The binder covered a stretch of β-strands on its target, a DUF6156 family protein from Gammaproteobacteria, together with the flanking loops and the N-terminal segment. This surface mixed hydrophobic side chains with arginines and acidic residues. The binder was a nanobody of 113 residues, numbered here sequentially rather than by an antibody scheme. All structures and effects on binding came from computation, not experiment.

Target sequence: MNQEPSLIRRHFVSYSGIKLPLKLVNELTEDGLHNRNTFYRGYFDDQDRLLICQKIVYGEVESEHRYRYDDSGALRHVLIIEDDEERELEF

Starting nanobody: EVQLVESGGGVVQPGGSLRLSCVASRINSREFVNAWYRQTPGNQRDWLATILSPFLEFYADSVKGRFTVSRDNAKNTVYLQMNSLRPEDTALYYCRDVKRDYWGQGTLVTVSS

Folding the sequences together gives this model.
Amino acid sequence: MNQEPSLIRRHFVSYSGIKLPLKLVNELTEDGLHNRNTFYRGYFDDQDRLLICQKIVYGEVESEHRYRYDDSGALRHVLIIEDDEERELEF
Amino acid sequence: EVQLVESGGGVVQPGGSLRLSCVASRINSREFVNAWYRQTPGNQRDWLATILSPFLEFYADSVKGRFTVSRDNAKNTVYLQMNSLRPEDTALYYCRDVKRDYWGQGTLVTVSS
């Protein structure tokens, strides 16, 4: 039985490192979002892999990444959405 | 606020094709995660397809191989291409932005001879 893919939304203060996919760190509760100008919103699948990563600045999406992984869990594609443009990275 | 408007529904014979459109306002089509659903009277909405990116699309088994989602960013529009239509595909079809949980009002597809 095919089911609609899960997109589990979580919020974070920042990310660590310089690699993709971004490793989001310091998870926030909904209450922890109060008065924050900048934070990250991540959408995860049911295997806890990050599918969509948004940087939120003053309530707006400043940039967004969308990730595709192969069956082994290796990152294969990134769609970067920023400034009304799209860029793709392949691995 | 984001508004989604579906169009392209109509009457078509079995085996025929239709392309549904979903136009978004106040958001670029690049930015939303499009999903399509359908509903018949008395039933819950059935999920059909989701497009996360040009390289990551998901389809329900009932429509896989017959329906294709796509996006045309220049027209700020996402599409559901429906081929090999069957009478059981008769339904009200909805477009949704999954991230923001916005829904269109639906477009009716009737498959009959």

In the starting model, the binder's CDR1 lay against target Arg66, Asp84 and Glu86. CDR2 stretched from target Pro5 to the strands bearing Arg68 and Leu79, CDR3 reached Tyr43 and Ile52, and framework residues met the target's N-terminus. Each design was made from, and compared with, the best one so far, called the baseline.

With Arg30Ser + Glu31Leu in CDR1, predicted affinity was far lower. Both original residues had hydrogen-bonded through their backbones to target Arg66. Arg30 had also rested against target Asp84 and Glu86 and bonded to the Asp84 backbone, while Glu31 sat near the like charge of Asp84. The variant could not be placed reliably on the target. Losing a long cation beside acidic residues was a plausible cause, although the paired changes could not be separated.

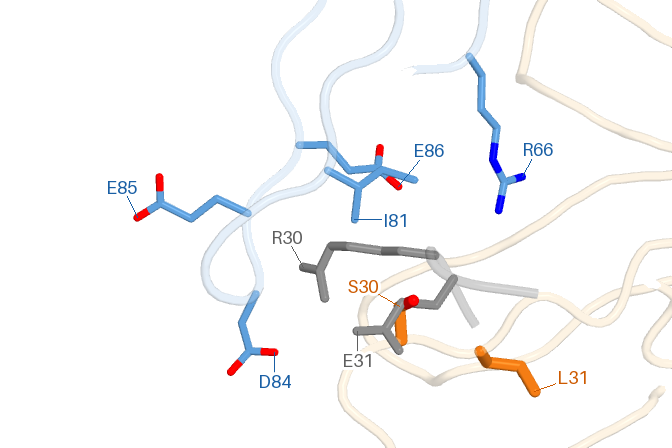
Arg30Ser + Glu31Leu overlaid on the baseline pose near target Arg66, Asp84 and Glu86, with old side chains gray, new ones orange and target residues blue. Only one of the repeated predictions is pictured each time, with dashes for its possible hydrogen bonds; some don't hold up in repeat predictions, and the text doesn't count them.

Ser53Trp, in CDR2, was predicted to be severely damaging. The serine had only grazed target Leu79, and no dependable binding geometry emerged with tryptophan. A residue that makes little contact may still have little room around it, and the indole ring was probably too large.

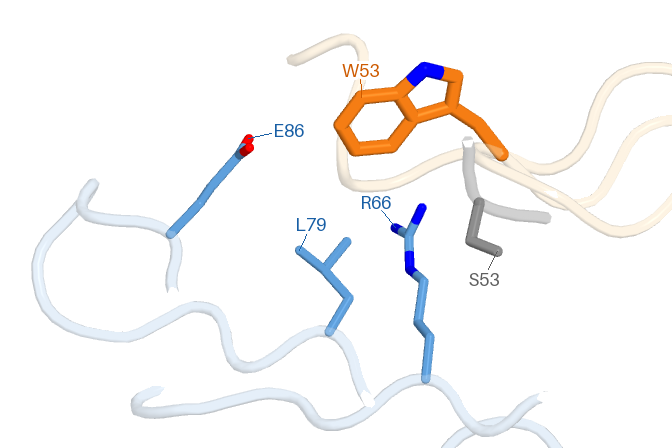
Ser53Trp with target Arg66, Leu79 and Glu86.

The predicted effect of Phe32His was strongly negative. This CDR1 residue had engaged target Arg66 through a backbone hydrogen bond, which histidine could in principle also form, yet the variant's placement was uncertain. The contacts did not explain the loss, though the phenyl ring may have supported the loop's shape.

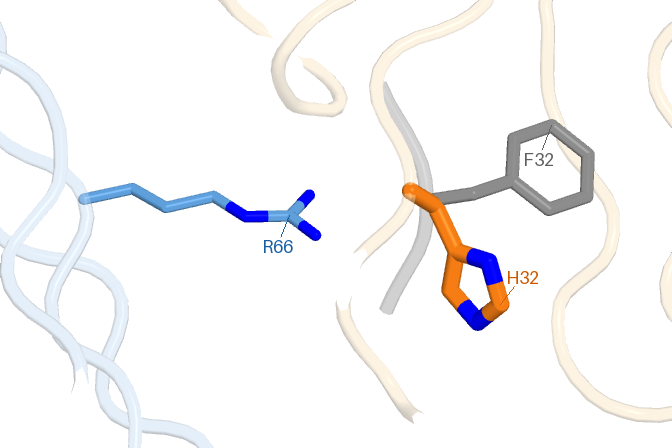
Phe32His beside target Arg66.

Predicted affinity decreased with Ser53Tyr. In place of the serine's light touch on target Leu79, tyrosine made a backbone hydrogen bond to Arg66, and the binder shifted. Contacts appeared elsewhere, including binder Pro54 with target Leu79, but in CDR1 Asn28 lost its bond to target Asp84 and Glu31 its bond to Arg66. Making room for a ring here seemed to cost more than it returned.

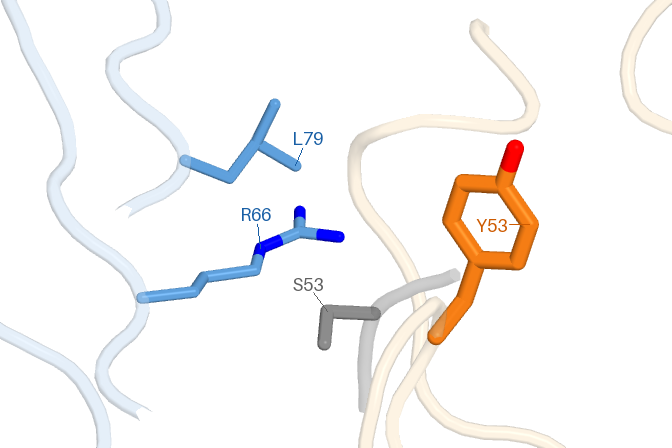
Ser53Tyr with target Arg66 and Leu79.

Phe58Ala was predicted to be tolerated, scoring about level with the baseline, and was not carried forward. Alanine at this CDR2 position still touched target Pro5, as phenylalanine had. Binder Leu52 gained contact with Pro5 while losing target Ile52, and binder Pro54 reached Leu79. The phenyl ring thus appeared dispensable.

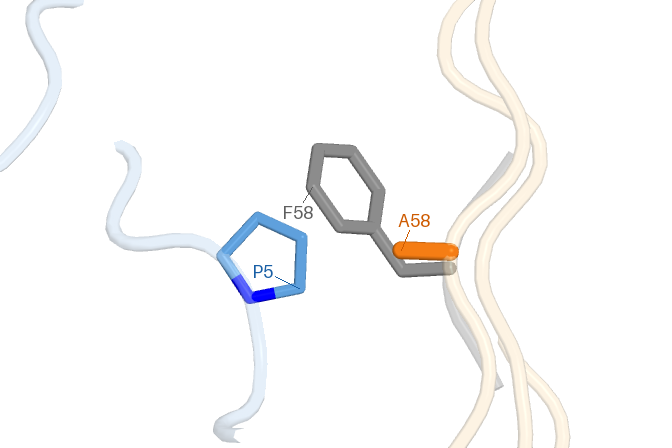
Phe58Ala beside target Pro5.

For Asn28Gly, predicted affinity fell steeply. The asparagine in CDR1 had hydrogen-bonded to target Asp84, and the glycine variant had no well-defined position on the target. Glycine both removes the amide and loosens the backbone, and either could have unsettled the loop.

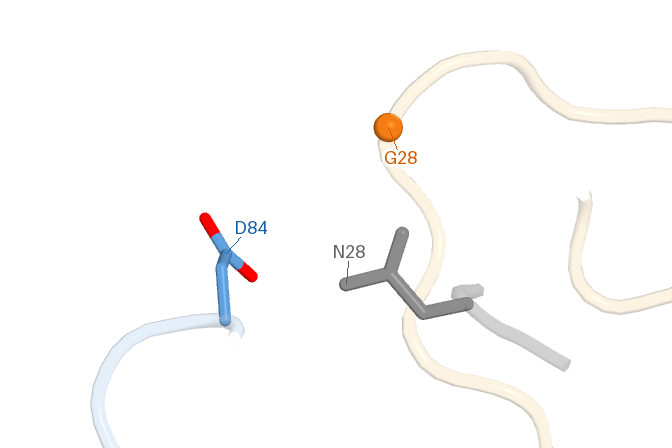
Asn28Gly overlaid on the baseline pose beside target Asp84.

Leu56Val gave a lower predicted affinity. Like leucine, the shorter valine in CDR2 lay against target Arg68. Elsewhere, binder Trp47 and Asp61 gained contacts with target Met1 and binder Leu52 with target Leu51, while binder Thr50 lost Pro5 and Asp61 no longer rested against Asn2. These scattered exchanges offered no clear reason for the decline.

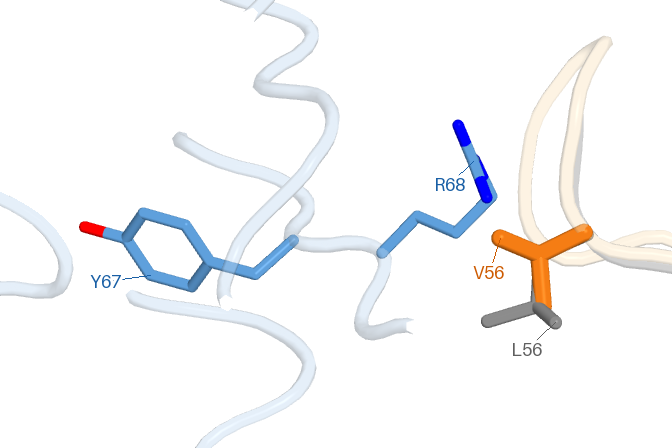
Leu56Val with target Tyr67 and Arg68.

Phe55Glu was predicted to be damaging. The CDR2 phenylalanine had nestled among target Arg68, His77, Val78, Leu79 and Glu88. Glutamate formed a salt bridge with Arg68, but gave up that packing and came near the like charge of target Glu90. An exposed ion pair was apparently a poor substitute for a ring covering the whole patch.

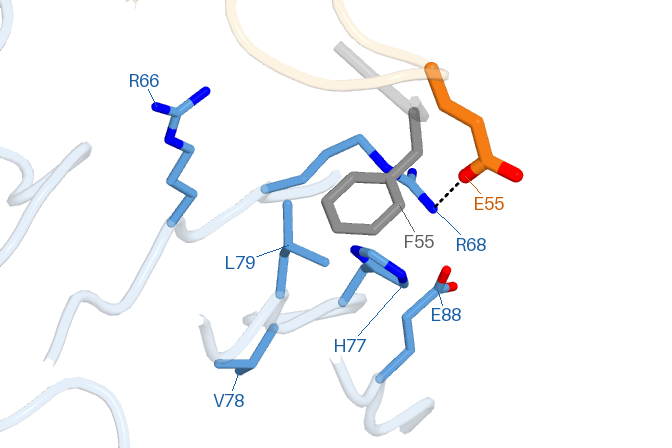
Phe55Glu among target Arg68, His77, Val78, Leu79 and Glu88.

Leu52Gln had a large negative predicted effect. This CDR2 leucine had lain against target Leu7 and Ile52 while its backbone hydrogen-bonded to Arg66. With glutamine, no credible complex was obtained. A polar amide among aliphatic side chains would shed water without finding new partners, which probably accounted for the result.

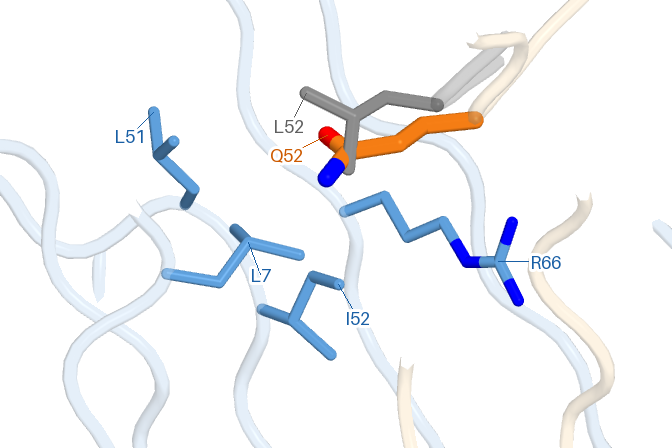
Leu52Gln overlaid on the baseline pose near target Leu7, Leu51, Ile52 and Arg66.

Predicted affinity was much lower with Arg30Gln, and the binder's position became unreliable. Glutamine kept some of the length and hydrogen-bonding capacity that arginine had brought to target Asp84 and Glu86, but none of the charge. Because binder Glu31 was untouched, this design showed that replacing Arg30 was enough for a large predicted loss, suggesting that the acidic patch favored a long cation.

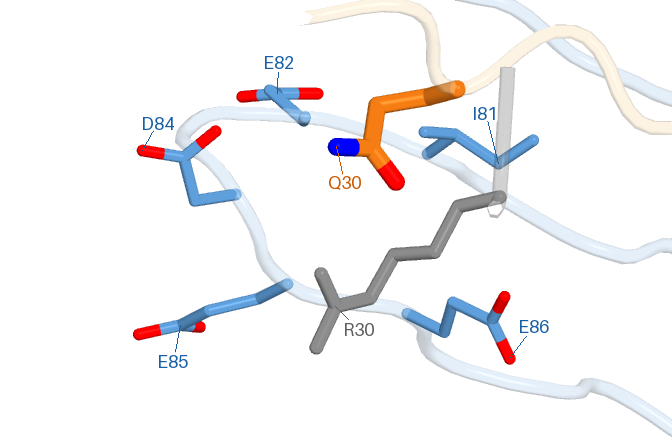
Arg30Gln overlaid on the baseline pose near target Asp84, Glu85 and Glu86.

With Phe55Met, predicted affinity decreased. Of the target patch that the ring had covered, methionine retained only His77. Binder Trp47, Phe58 and Asp61 picked up contacts with target Met1, but Asn28 lost its bond to target Asp84 and Leu52 parted from target Ile52. Hydrophobicity alone seemed insufficient at position 55, where a flexible chain could not reproduce a broad, flat face.

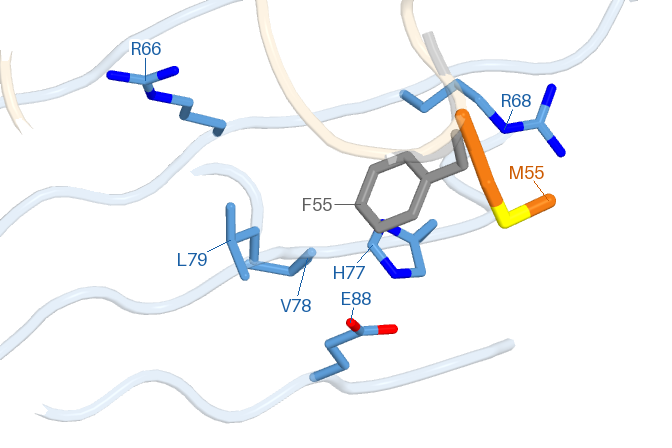
Phe55Met among target Arg68, His77, Val78, Leu79 and Glu88.

Phe32Asn was predicted to be highly damaging. The model no longer settled on a convincing arrangement, so the fate of the backbone bond to target Arg66 could not be judged. Histidine and asparagine are both smaller and more polar than phenylalanine, and their similar outcomes were consistent with a structural role for the hydrophobic ring.

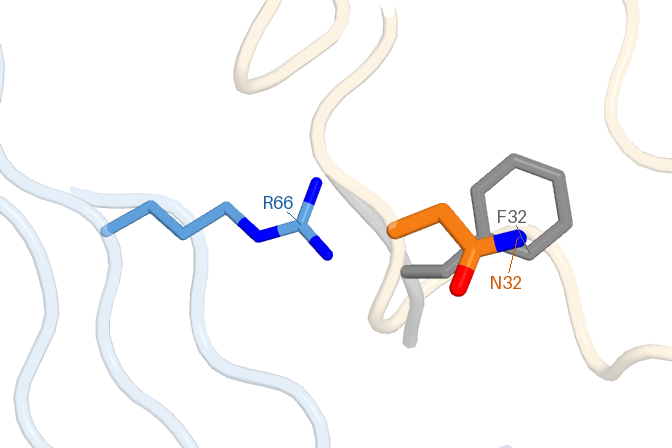
Phe32Asn beside target Arg66.

Phe55Gly sharply reduced predicted affinity. Glycine left no side chain to cover the patch around target Arg68, His77 and Leu79, and the complex could not be modelled with confidence. The loss exceeded those with glutamate and methionine, perhaps because each of those had kept some hold on the patch, or because glycine made CDR2 more flexible.

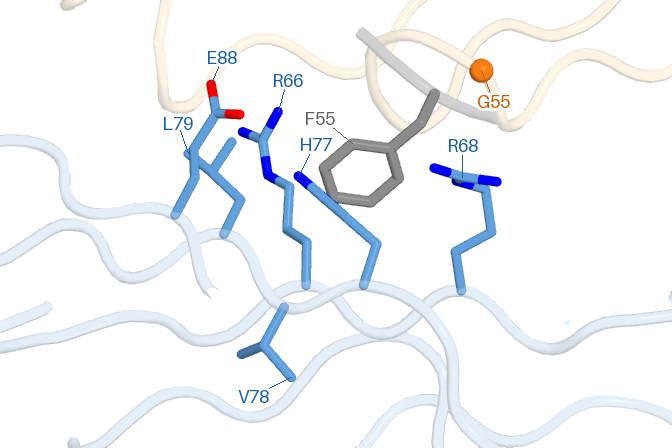
Phe55Gly among target Arg68, His77, Val78, Leu79 and Glu88.

Predicted affinity increased with Leu52Ile, and this design became the baseline. The new isoleucine kept the contact with the target's own Ile52 and the backbone bond to Arg66. It no longer reached target Leu7, and binder Leu56 lost contact with Arg68, so added contacts did not explain the gain. Isoleucine preserves the hydrophobicity that glutamine lacked, and its β-branching may have steadied the backbone facing Arg66.

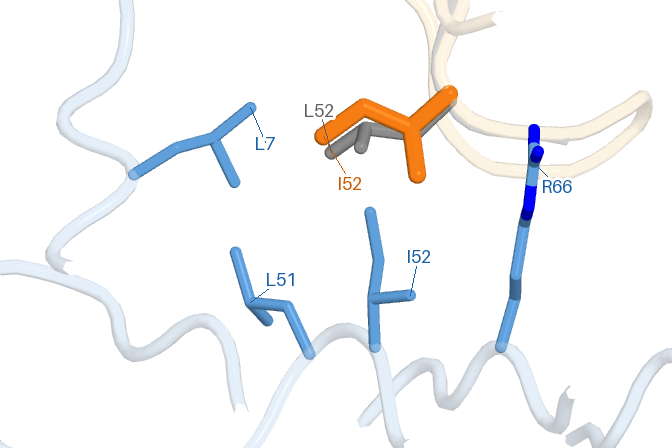
Binder Leu52Ile with target Leu7, Leu51, Ile52 and Arg66.

Phe58Tyr + Tyr59His was predicted to be advantageous, and both CDR2 changes joined Ile52 in the baseline. Tyr58 kept the contact with target Pro5 and extended it to Met1. At position 59, a backbone hydrogen bond to target Asn2 gave way to a bond between the backbones of His59 and Met1. The pair appeared to hold the tip of the target chain more closely, but neither change could be credited alone.

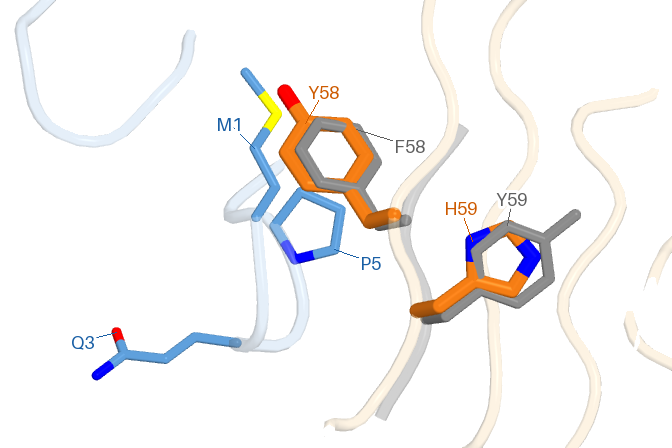
Phe58Tyr + Tyr59His with target Met1, Gln3 and Pro5.

The predicted effect of Tyr58Arg was negative, so tyrosine stayed. Arginine still touched target Pro5 but lost Met1. Since alanine had earlier been a tolerable replacement for phenylalanine, a ring was not required simply to meet Pro5. In this baseline, the decline more likely reflected the lost Met1 contact or a charge placed beside nonpolar side chains.

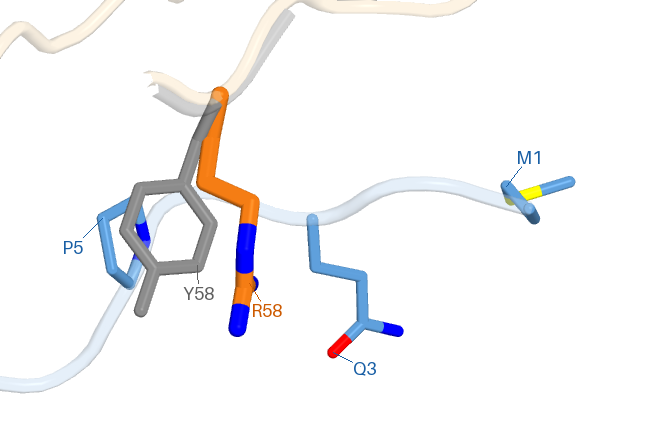
Tyr58Arg with target Met1, Gln3 and Pro5.

With Lys99Leu in CDR3, predicted affinity was higher, and the change was kept. Lysine had lain against target Tyr43 and Ile52 and formed a salt bridge with Glu64, but had also been close to the positive charge of Arg66. Leucine retained the Tyr43 and Ile52 contacts and dropped both electrostatic interactions. A better nonpolar fit and relief from repulsion presumably outweighed the lost salt bridge.

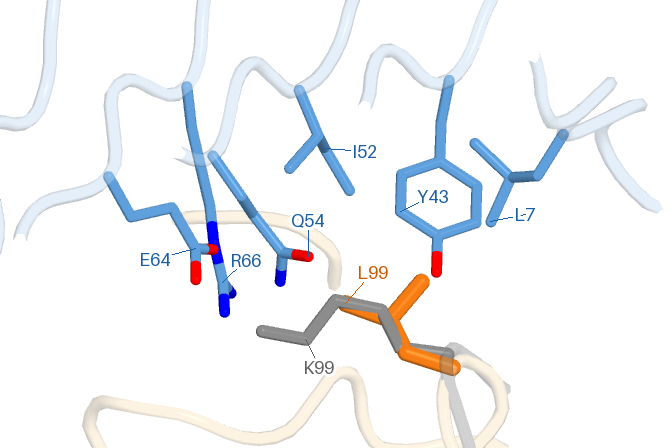
Lys99Leu with target Tyr43, Ile52, Glu64 and Arg66.

The best design overall combined Leu52Ile + Phe58Tyr + Tyr59His + Lys99Leu. Its predicted affinity was far higher than that of the starting nanobody, and its interface was modelled with confidence.

Final nanobody: EVQLVESGGGVVQPGGSLRLSCVASRINSREFVNAWYRQTPGNQRDWLATIISPFLEYHADSVKGRFTVSRDNAKNTVYLQMNSLRPEDTALYYCRDVLRDYWGQGTLVTVSS

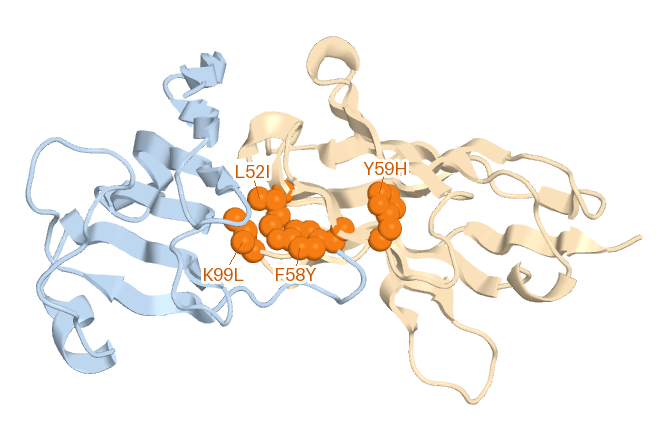
The final complex, with the target pale blue, the binder pale orange and the side chains that differ from the start as orange spheres.

On this target, the predictions favored aliphatic side chains against the hydrophobic strand surface: isoleucine at binder position 52, facing target Ile52 with its backbone bonded to Arg66, and leucine at 99, against Tyr43 and Ile52. They favored phenylalanine at 55 for the patch around target Arg68, His77 and Leu79, leucine over valine at 56, and the small serine at 53. The target's acidic edge was best served by binder Asn28, bonded to Asp84, and Arg30, which formed a salt bridge with Glu86 in the final model. Binder Phe32 was also preferred, possibly to shape CDR1.

At the target's N-terminus, the predictions favored binder Tyr58 and His59 as a pair. Several untested binder residues completed the modelled interface: Tyr37, Trp47, Thr50, Asp61 and Arg96 along that same segment, and Arg71 and Asn73 at target Glu86. The choices to avoid were large rings at 53, a polar amide at 52, glycine at 28 or 55, a neutral replacement for Arg30, smaller polar residues at 32, and arginine at 58. At both 55 and 99, the predictions preferred a well-fitting nonpolar side chain to a charged one that offered a salt bridge but also lay near a like charge.